The target is the 3'-phosphatase, 5'-polynucleotide kinase from Pbunavirus.

Target sequence: MERKPKNGIIIFDLDGCVFDDSHRKSFALERQWDEYHSRLDKDTLNPHAVGRIRNAIDADLMIFFVTGRTDNHFFQTRAKLHRELGIAEHREYELIMRPYGNTEPAPQFKRAVALDILKKIVPRPPEHLWSQ

Starting nanobody, numbered sequentially along the chain: QVQLVETGGGLVQPGGSLRLSCTASGFTSDSYRTTWYRQAPGKQRELVAVIISGRDETNYTDSVRGRFTISRDNTKNMVYLQMNSLKPEDTAVYYCNVGFPFSWGQGTQVTVSS

This is the structural model for those sequences.
């Protein structure tokens, strides 16, 4: 199956960007990863990012969420996006998560994904590559 | 380059079984989560089953839980979807996807018809 071409792409990070993780950030700074990840559902949405997501949908852009979250949180992350934004995977967005057990630092993983998106999907990427 | 090929579809009567295979090239099958999706005519693509990267942890959409089983064979670099007790509402094109590459194959047609 082939979808109608989109008008471009936009890439969002989730934690600290789309999701406000300030309530759990201290656990990450203290390397208490179990406590950090157990609180994912308590994140609120960042209103600035919500506005950018809505604008991207209105502009018919292909949305990529690229996150350092490991993919054992896949269902939880999809459910939260649907519940709180009304968007669905493979309808408004594609979700790229770090593989469980991957030991790359999250910034390195996310950079590699962004470069791969550029090589495969977008011949003219720069103005919409990252939403910050 | 990562490529995904779905096989094993066909025509089957209600109550029957099929086993779908997802063959991946350009990576090892346990390096990424693998997800089966399906799409019936006029409907949105829906998630069916997932198997998590580096683990055999699985999850399913409610409509297939107890009837479908996703599994991985690392020696063959393959992911399978065993579909039992098939119903007409399972009729769809079935696709596998890994969480990193964005291409979709042609899929494999499953038709459950009385």
């Amino acid at each position: 199956m082939e979808r109608k071409p989109k008008n471009g792409i936009i890439i969002f990070d989730l934690d600290g960007c789309v999701f406000d993780d300030s309530h759990r950030k201290s656990f990450a700074l203290e390397r208490q990863w179990d406590e950090y990840h157990s609180r994912l559902d308590k994140d609120t949405l960042n209103p600035h990012a919500v506005g950018r997501i809505r604008n991207a949908i209105d502009a018919d852009l292909m949305i990529f969420f690229v996150t350092g979250r490991t993919d054992n949180h896949f269902f939880q992350t999809r459910a939260k996006l649907h519940r709180e934004l009304g968007i669905a995977e493979h309808r408004e967005y594609e979700l790229i998560m770090r593989p469980y057990g991957n030991t790359e630092p999250a910034p390195q993983f996310k950079r590699a994904v962004a470069l791969d998106i550029l090589k495969k999907i977008v011949p003219r990427p720069p103005e919409h590559l990252w939403s910050q | 380059q990562v490529q995904l090929v779905e096989t094993g579809g066909g025509l089957v009567q209600p109550g029957g079984s099929l086993r779908l295979s997802c063959t991946a090239s350009g990576f090892t099958s346990d390096s990424y989560r693998t997800t089966w999706y399906r799409q019936a005519p006029g409907k949105q693509r829906e998630l069916v089953a997932v198997i998590i990267s580096g683990r055999d942890e699985t999850n399913y959409t409610d409509s297939v839980r107890g009837r479908f089983t996703i599994s991985r064979d690392n020696t063959k670099n393959m992911v399978y979807l065993q579909m039992n007790s098939l119903k007409p509402e399972d009729t769809a094109v079935y696709y596998c996807n890994v969480g990193f590459p964005f291409s979709w194959g042609q899929g494999t047609q499953v038709t459950v018809s009385s």

All structures and binding effects here are computed estimates that only experiments could confirm.

The first variant made the edit T35F in the binder's CDR1, where threonine only grazed target F74. Carrying T35F, the binder was predicted to bind worse than the starting design, which stayed as the template. No reliable pose emerged, but a phenyl ring may have been too bulky for the space beside F74.

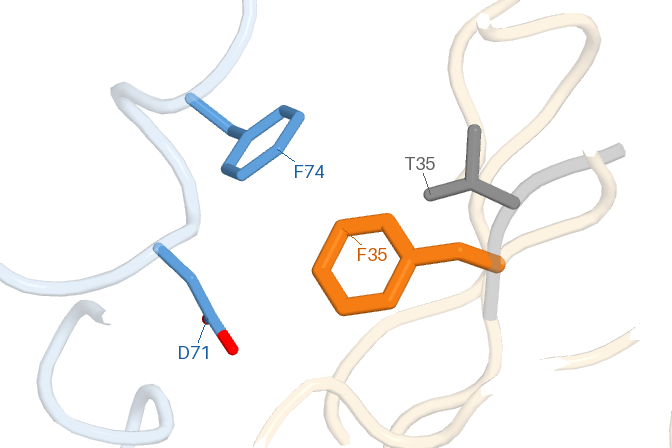
T35F near target D71 and F74, with the old side chain in gray, the new one in orange and target residues in blue. Here and below, any dashes link polar atoms that lie close in one sampled model; a bond that most other predictions lack is treated as absent in the text.

Next came S53D in CDR2, where serine hydrogen-bonded to target D71 and to the backbone of target Y100. Predicted binding went down, and the edit was dropped. The variant could not be placed with confidence. Aspartate probably suited the site poorly because it replaced a hydrogen-bond donor with a negative charge beside the acidic D71.

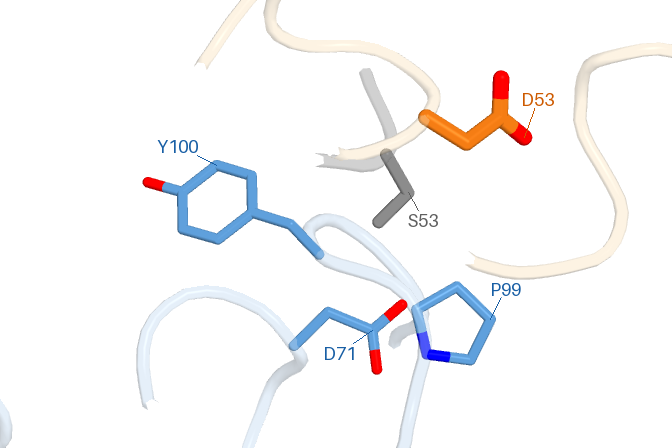
S53D with target D71, P99 and Y100.

The following variant combined I52A in CDR2 with G99Q and F100L in CDR3. I52 had packed against target D71 and N72, G99 had brushed target I96, and F100 had rested on target I96 and V113. Together the edits left the nanobody a stronger binder in the prediction, and this variant became the template.

A52 kept the contact with N72, and L100 the one with I96. Q99 packed against target I96 and M97 and hydrogen-bonded to the M97 backbone. Elsewhere, binder R33 gained a salt bridge to target E89, S53 a backbone hydrogen bond to target D71, and E57 a hydrogen bond to target N72. Trimming two side chains while extending a third may have let the binder settle closer, although no single edit could be credited.

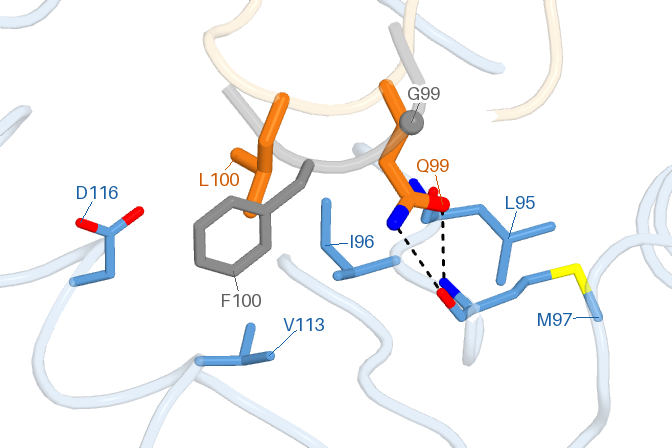
F100L and G99Q with target L95, I96, M97, V113 and D116.

S53R and R55K in CDR2 were then tried with L100V in CDR3. Besides its hydrogen bonds, S53 lay against target P99, while R55 packed on target Y100 and L100 on target I96. The sequence containing these edits was modelled to bind the target far more loosely, and the template was kept. There was no trustworthy pose. Arginine might have overfilled the serine's niche despite the favorable charge of D71, though the other two edits could also have contributed.

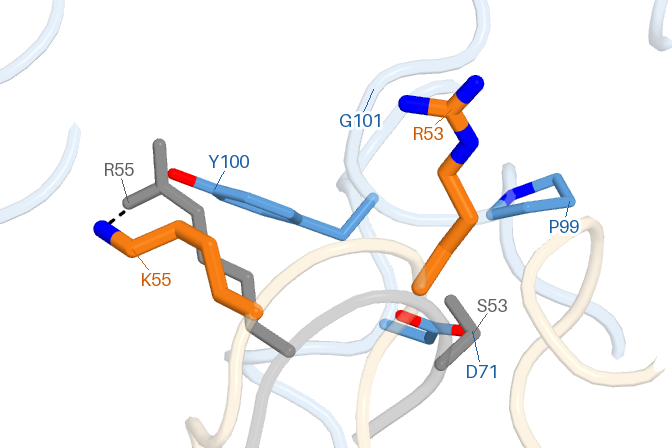
S53R and R55K with target D71, P99, Y100 and G101.

The edit G54D added a side chain at a CDR2 position with no lasting target contact. It was expected to weaken binding and was not adopted. D54 did pack against target Y100, so an extra contact was no guarantee of a gain. The loop may have needed glycine's flexibility, or the charge may have been unwelcome near target D71.

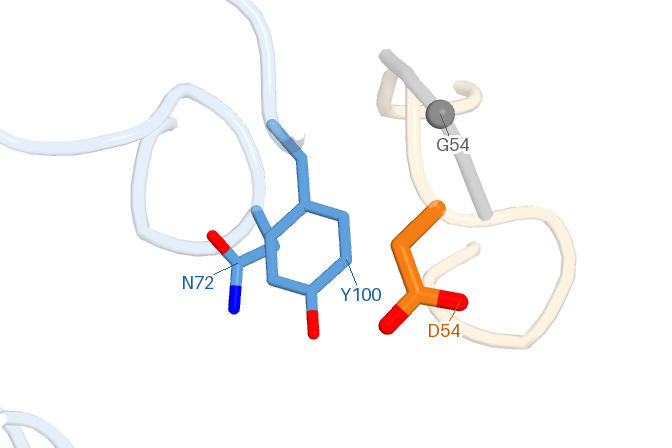
G54D with target N72 and Y100, the old binder laid onto the new pose.

In CDR3, F102I replaced a ring that lay against target F64, E94, I96 and I121. With it, the binder was predicted to bind about like the template, which remained in place. I102 lost I121 but kept the other contacts, suggesting that this largely hydrophobic patch did not strictly require an aromatic partner.

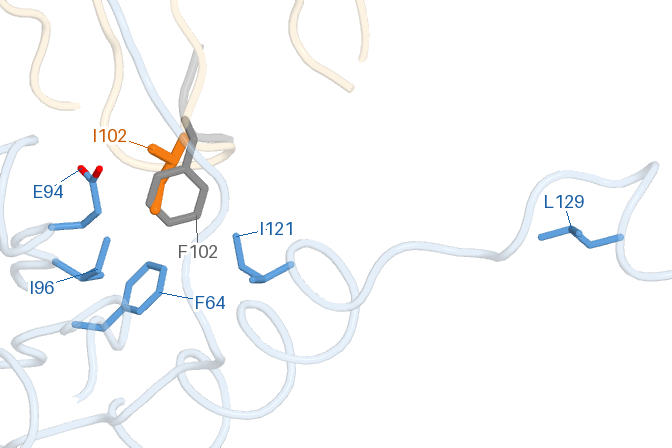
F102I with target F64, E94, I96, I121 and L129.

Another variant joined R33F in CDR1 to S53H and R55I in CDR2. R33 had packed on target D71 and F74, formed the salt bridge to E89, and made hydrogen bonds to D71 through its own backbone and to the backbone of target L95. S53 had bonded to target D71 and Y100, and R55 had leaned on Y100. Computed binding fell sharply, so the edits were discarded. No dependable pose was found. Disturbing two hydrogen-bonding centers at once was a plausible cause, but the individual effects could not be separated.

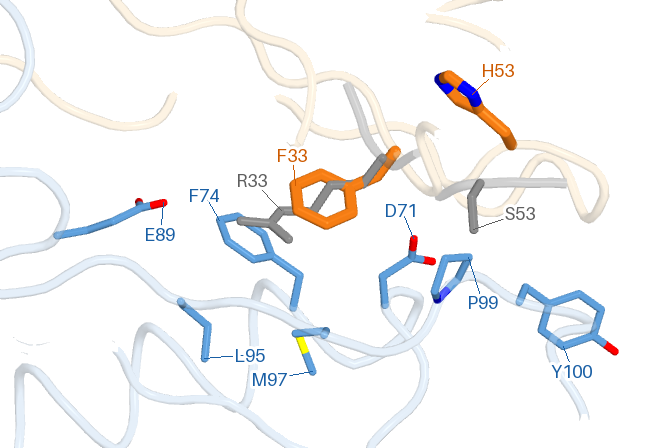
R33F and S53H with target D71, F74, E89, L95, M97, P99 and Y100, the variant laid onto the earlier design's pose.

Q99I changed the CDR3 glutamine that packed on target I96 and M97 and bonded to the M97 backbone. It left the nanobody a much weaker predicted binder, and glutamine was retained. The variant's placement was uncertain. Isoleucine cannot make that side-chain hydrogen bond, and its branched shape may also have fitted badly against the target strand.

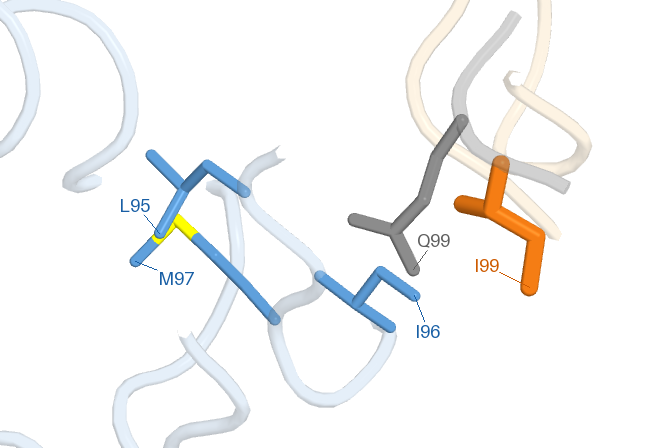
Q99I with target L95, I96 and M97.

S29I altered a CDR1 serine that made no steady contact with the target. The sequence containing S29I was predicted to bind more tightly and became the template. I29 made no steady contact either, so the contacts did not explain the gain. An effect on loop shape was one possibility.

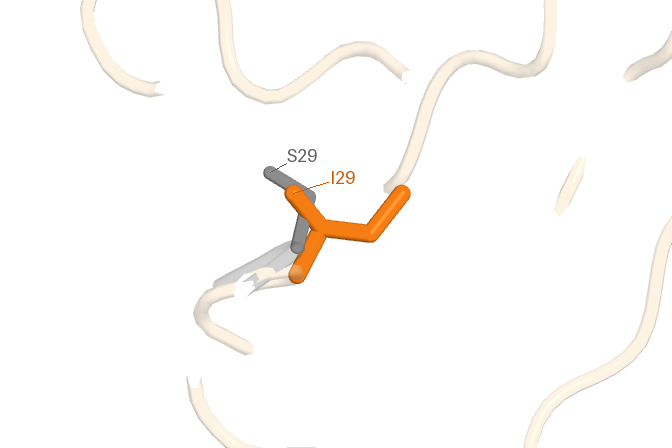
S29I, with no target residue close enough to be drawn.

G54D was then made in this template, where the glycine lightly touched target Y100. The edit was again expected to weaken binding and was set aside. D54 packed on Y100, and binder A52 picked up a contact with target D71. The same result in two backgrounds suggested that the aspartate's charge or the loss of glycine outweighed the added packing.

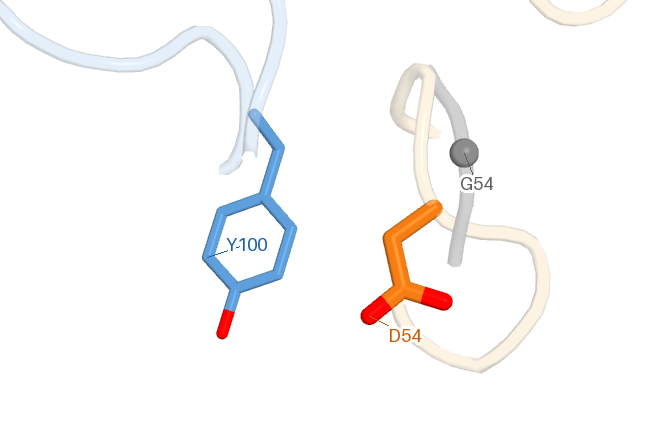
G54D with target Y100.

P101V replaced a CDR3 proline that had no persistent target contact. Carrying P101V, the binder was predicted to bind better than the template, and the edit was carried forward. Valine also stayed clear of the target. Removing proline's backbone constraint may have helped the neighboring residues settle, but the contacts offered no direct explanation.

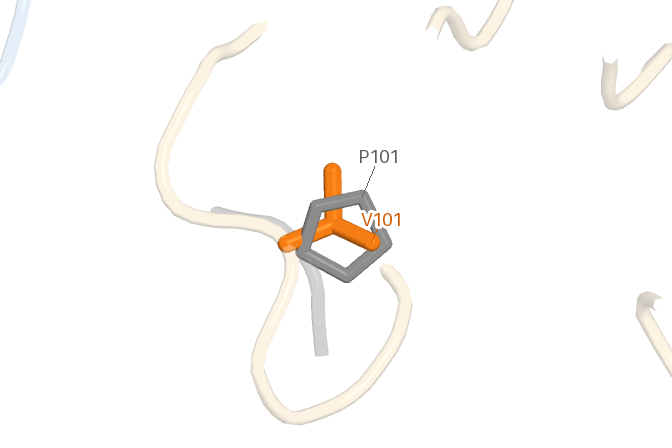
P101V, with no target residue near enough to be shown.

Two positions along, S103V changed another CDR3 residue without a stable target contact. Modelled binding went down, and serine was kept. V103 formed no steady contact, leaving the cause unclear.

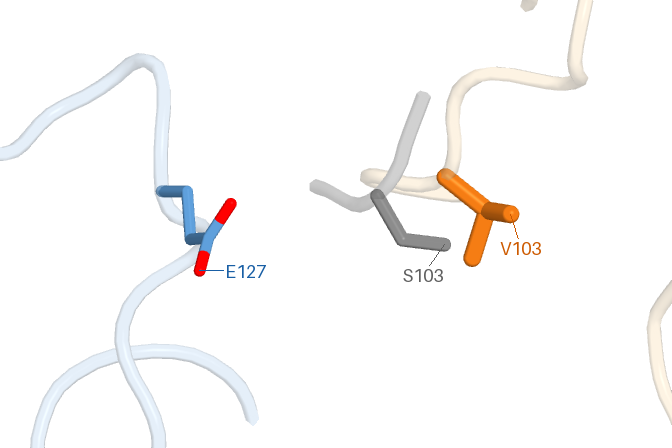
S103V with target E127.

R33Q removed the charge from the CDR1 arginine that engaged target D71, F74, E89 and L95. It left the nanobody a far weaker binder in the prediction and was rejected. Q33 still packed on D71 and F74, but the salt bridge and both hydrogen bonds were gone. A new hydrogen bond from binder Q44 to target R91 did not compensate. This single edit suggested that arginine's reach and charge mattered more than its packing alone.

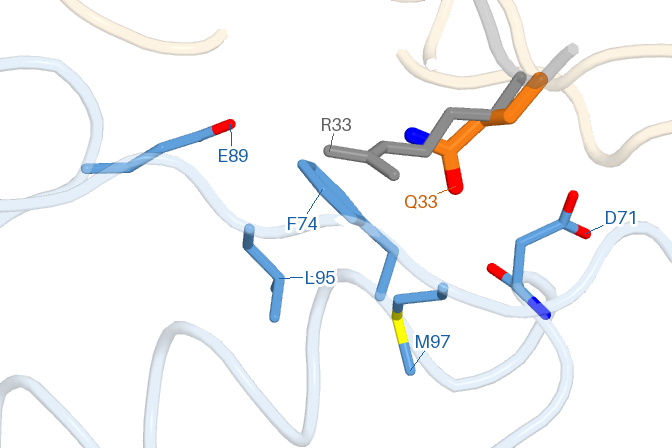
R33Q with target D71, F74, E89, L95 and M97.

At the base of CDR3, N97D changed an asparagine that just reached target H90. The sequence containing N97D bound with essentially unchanged predicted tightness, and the template stood. D97 hydrogen-bonded to H90 but sat close to the like charge of target E89, and the two effects may have cancelled.

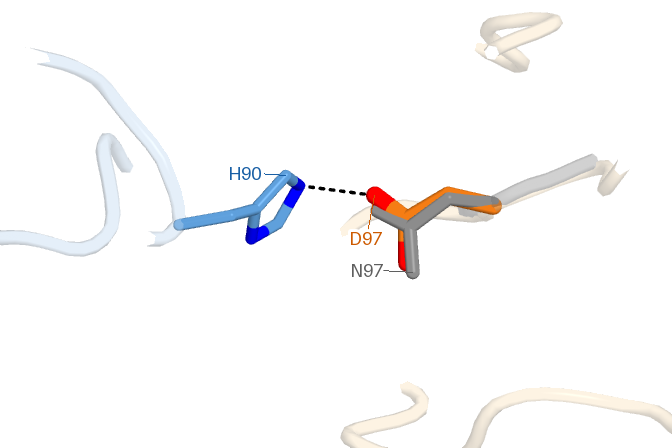
N97D with target H90.

S53D and G54D in CDR2 were also combined with S103M in CDR3. S53 had held target D71, P99 and Y100, G54 had skimmed Y100, and S103 had no regular contact. The combination was expected to weaken binding greatly and was not kept. It gave no credible pose. Each aspartate had been unfavorable alone, and together they probably crowded negative charge near D71. The role of M103 was unresolved.

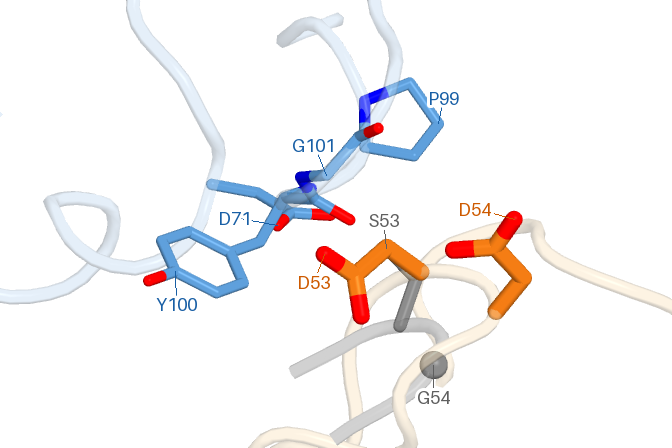
S53D and G54D with target D71, P99, Y100 and G101.

The best design carried S29I, I52A, G99Q, F100L and P101V. It was predicted to bind far better than the starting nanobody, with moderate confidence in the modelled interface.

Final sequence: QVQLVETGGGLVQPGGSLRLSCTASGFTIDSYRTTWYRQAPGKQRELVAVIASGRDETNYTDSVRGRFTISRDNTKNMVYLQMNSLKPEDTAVYYCNVQLVFSWGQGTQVTVSS

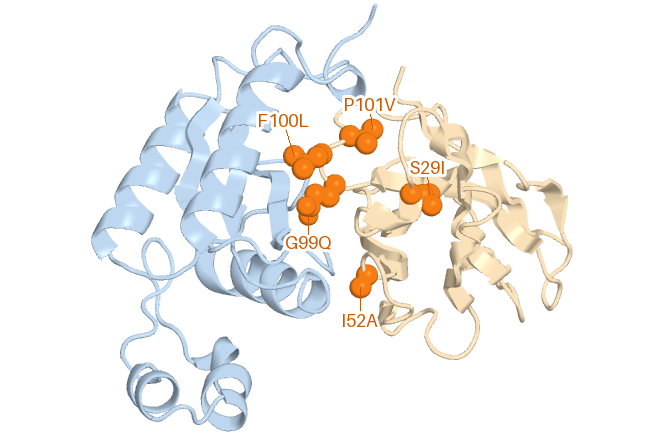
The final complex, with the target in pale blue, the binder in pale orange and side chains that differ from the start as orange spheres.

Overall, the predictions favored three polar anchors on the binder: a long, positive arginine at 33 for target D71, E89 and L95, a small serine at 53 for target D71 and the Y100 backbone, and glutamine at 99 for the target M97 backbone. Binder L100 covered target I96, and position 102 accepted either phenylalanine or isoleucine against target F64. In positions never varied, binder L47 and V50 packed on target F74 and F75, while Y37 and W104 met target H90. Isoleucine at 29 and valine at 101 were favored without steady contacts. The predictions argued against aspartate at binder positions 53 and 54, a bulky ring at 35, valine at 103, and giving up the hydrogen-bonding side chains at 33 or 99.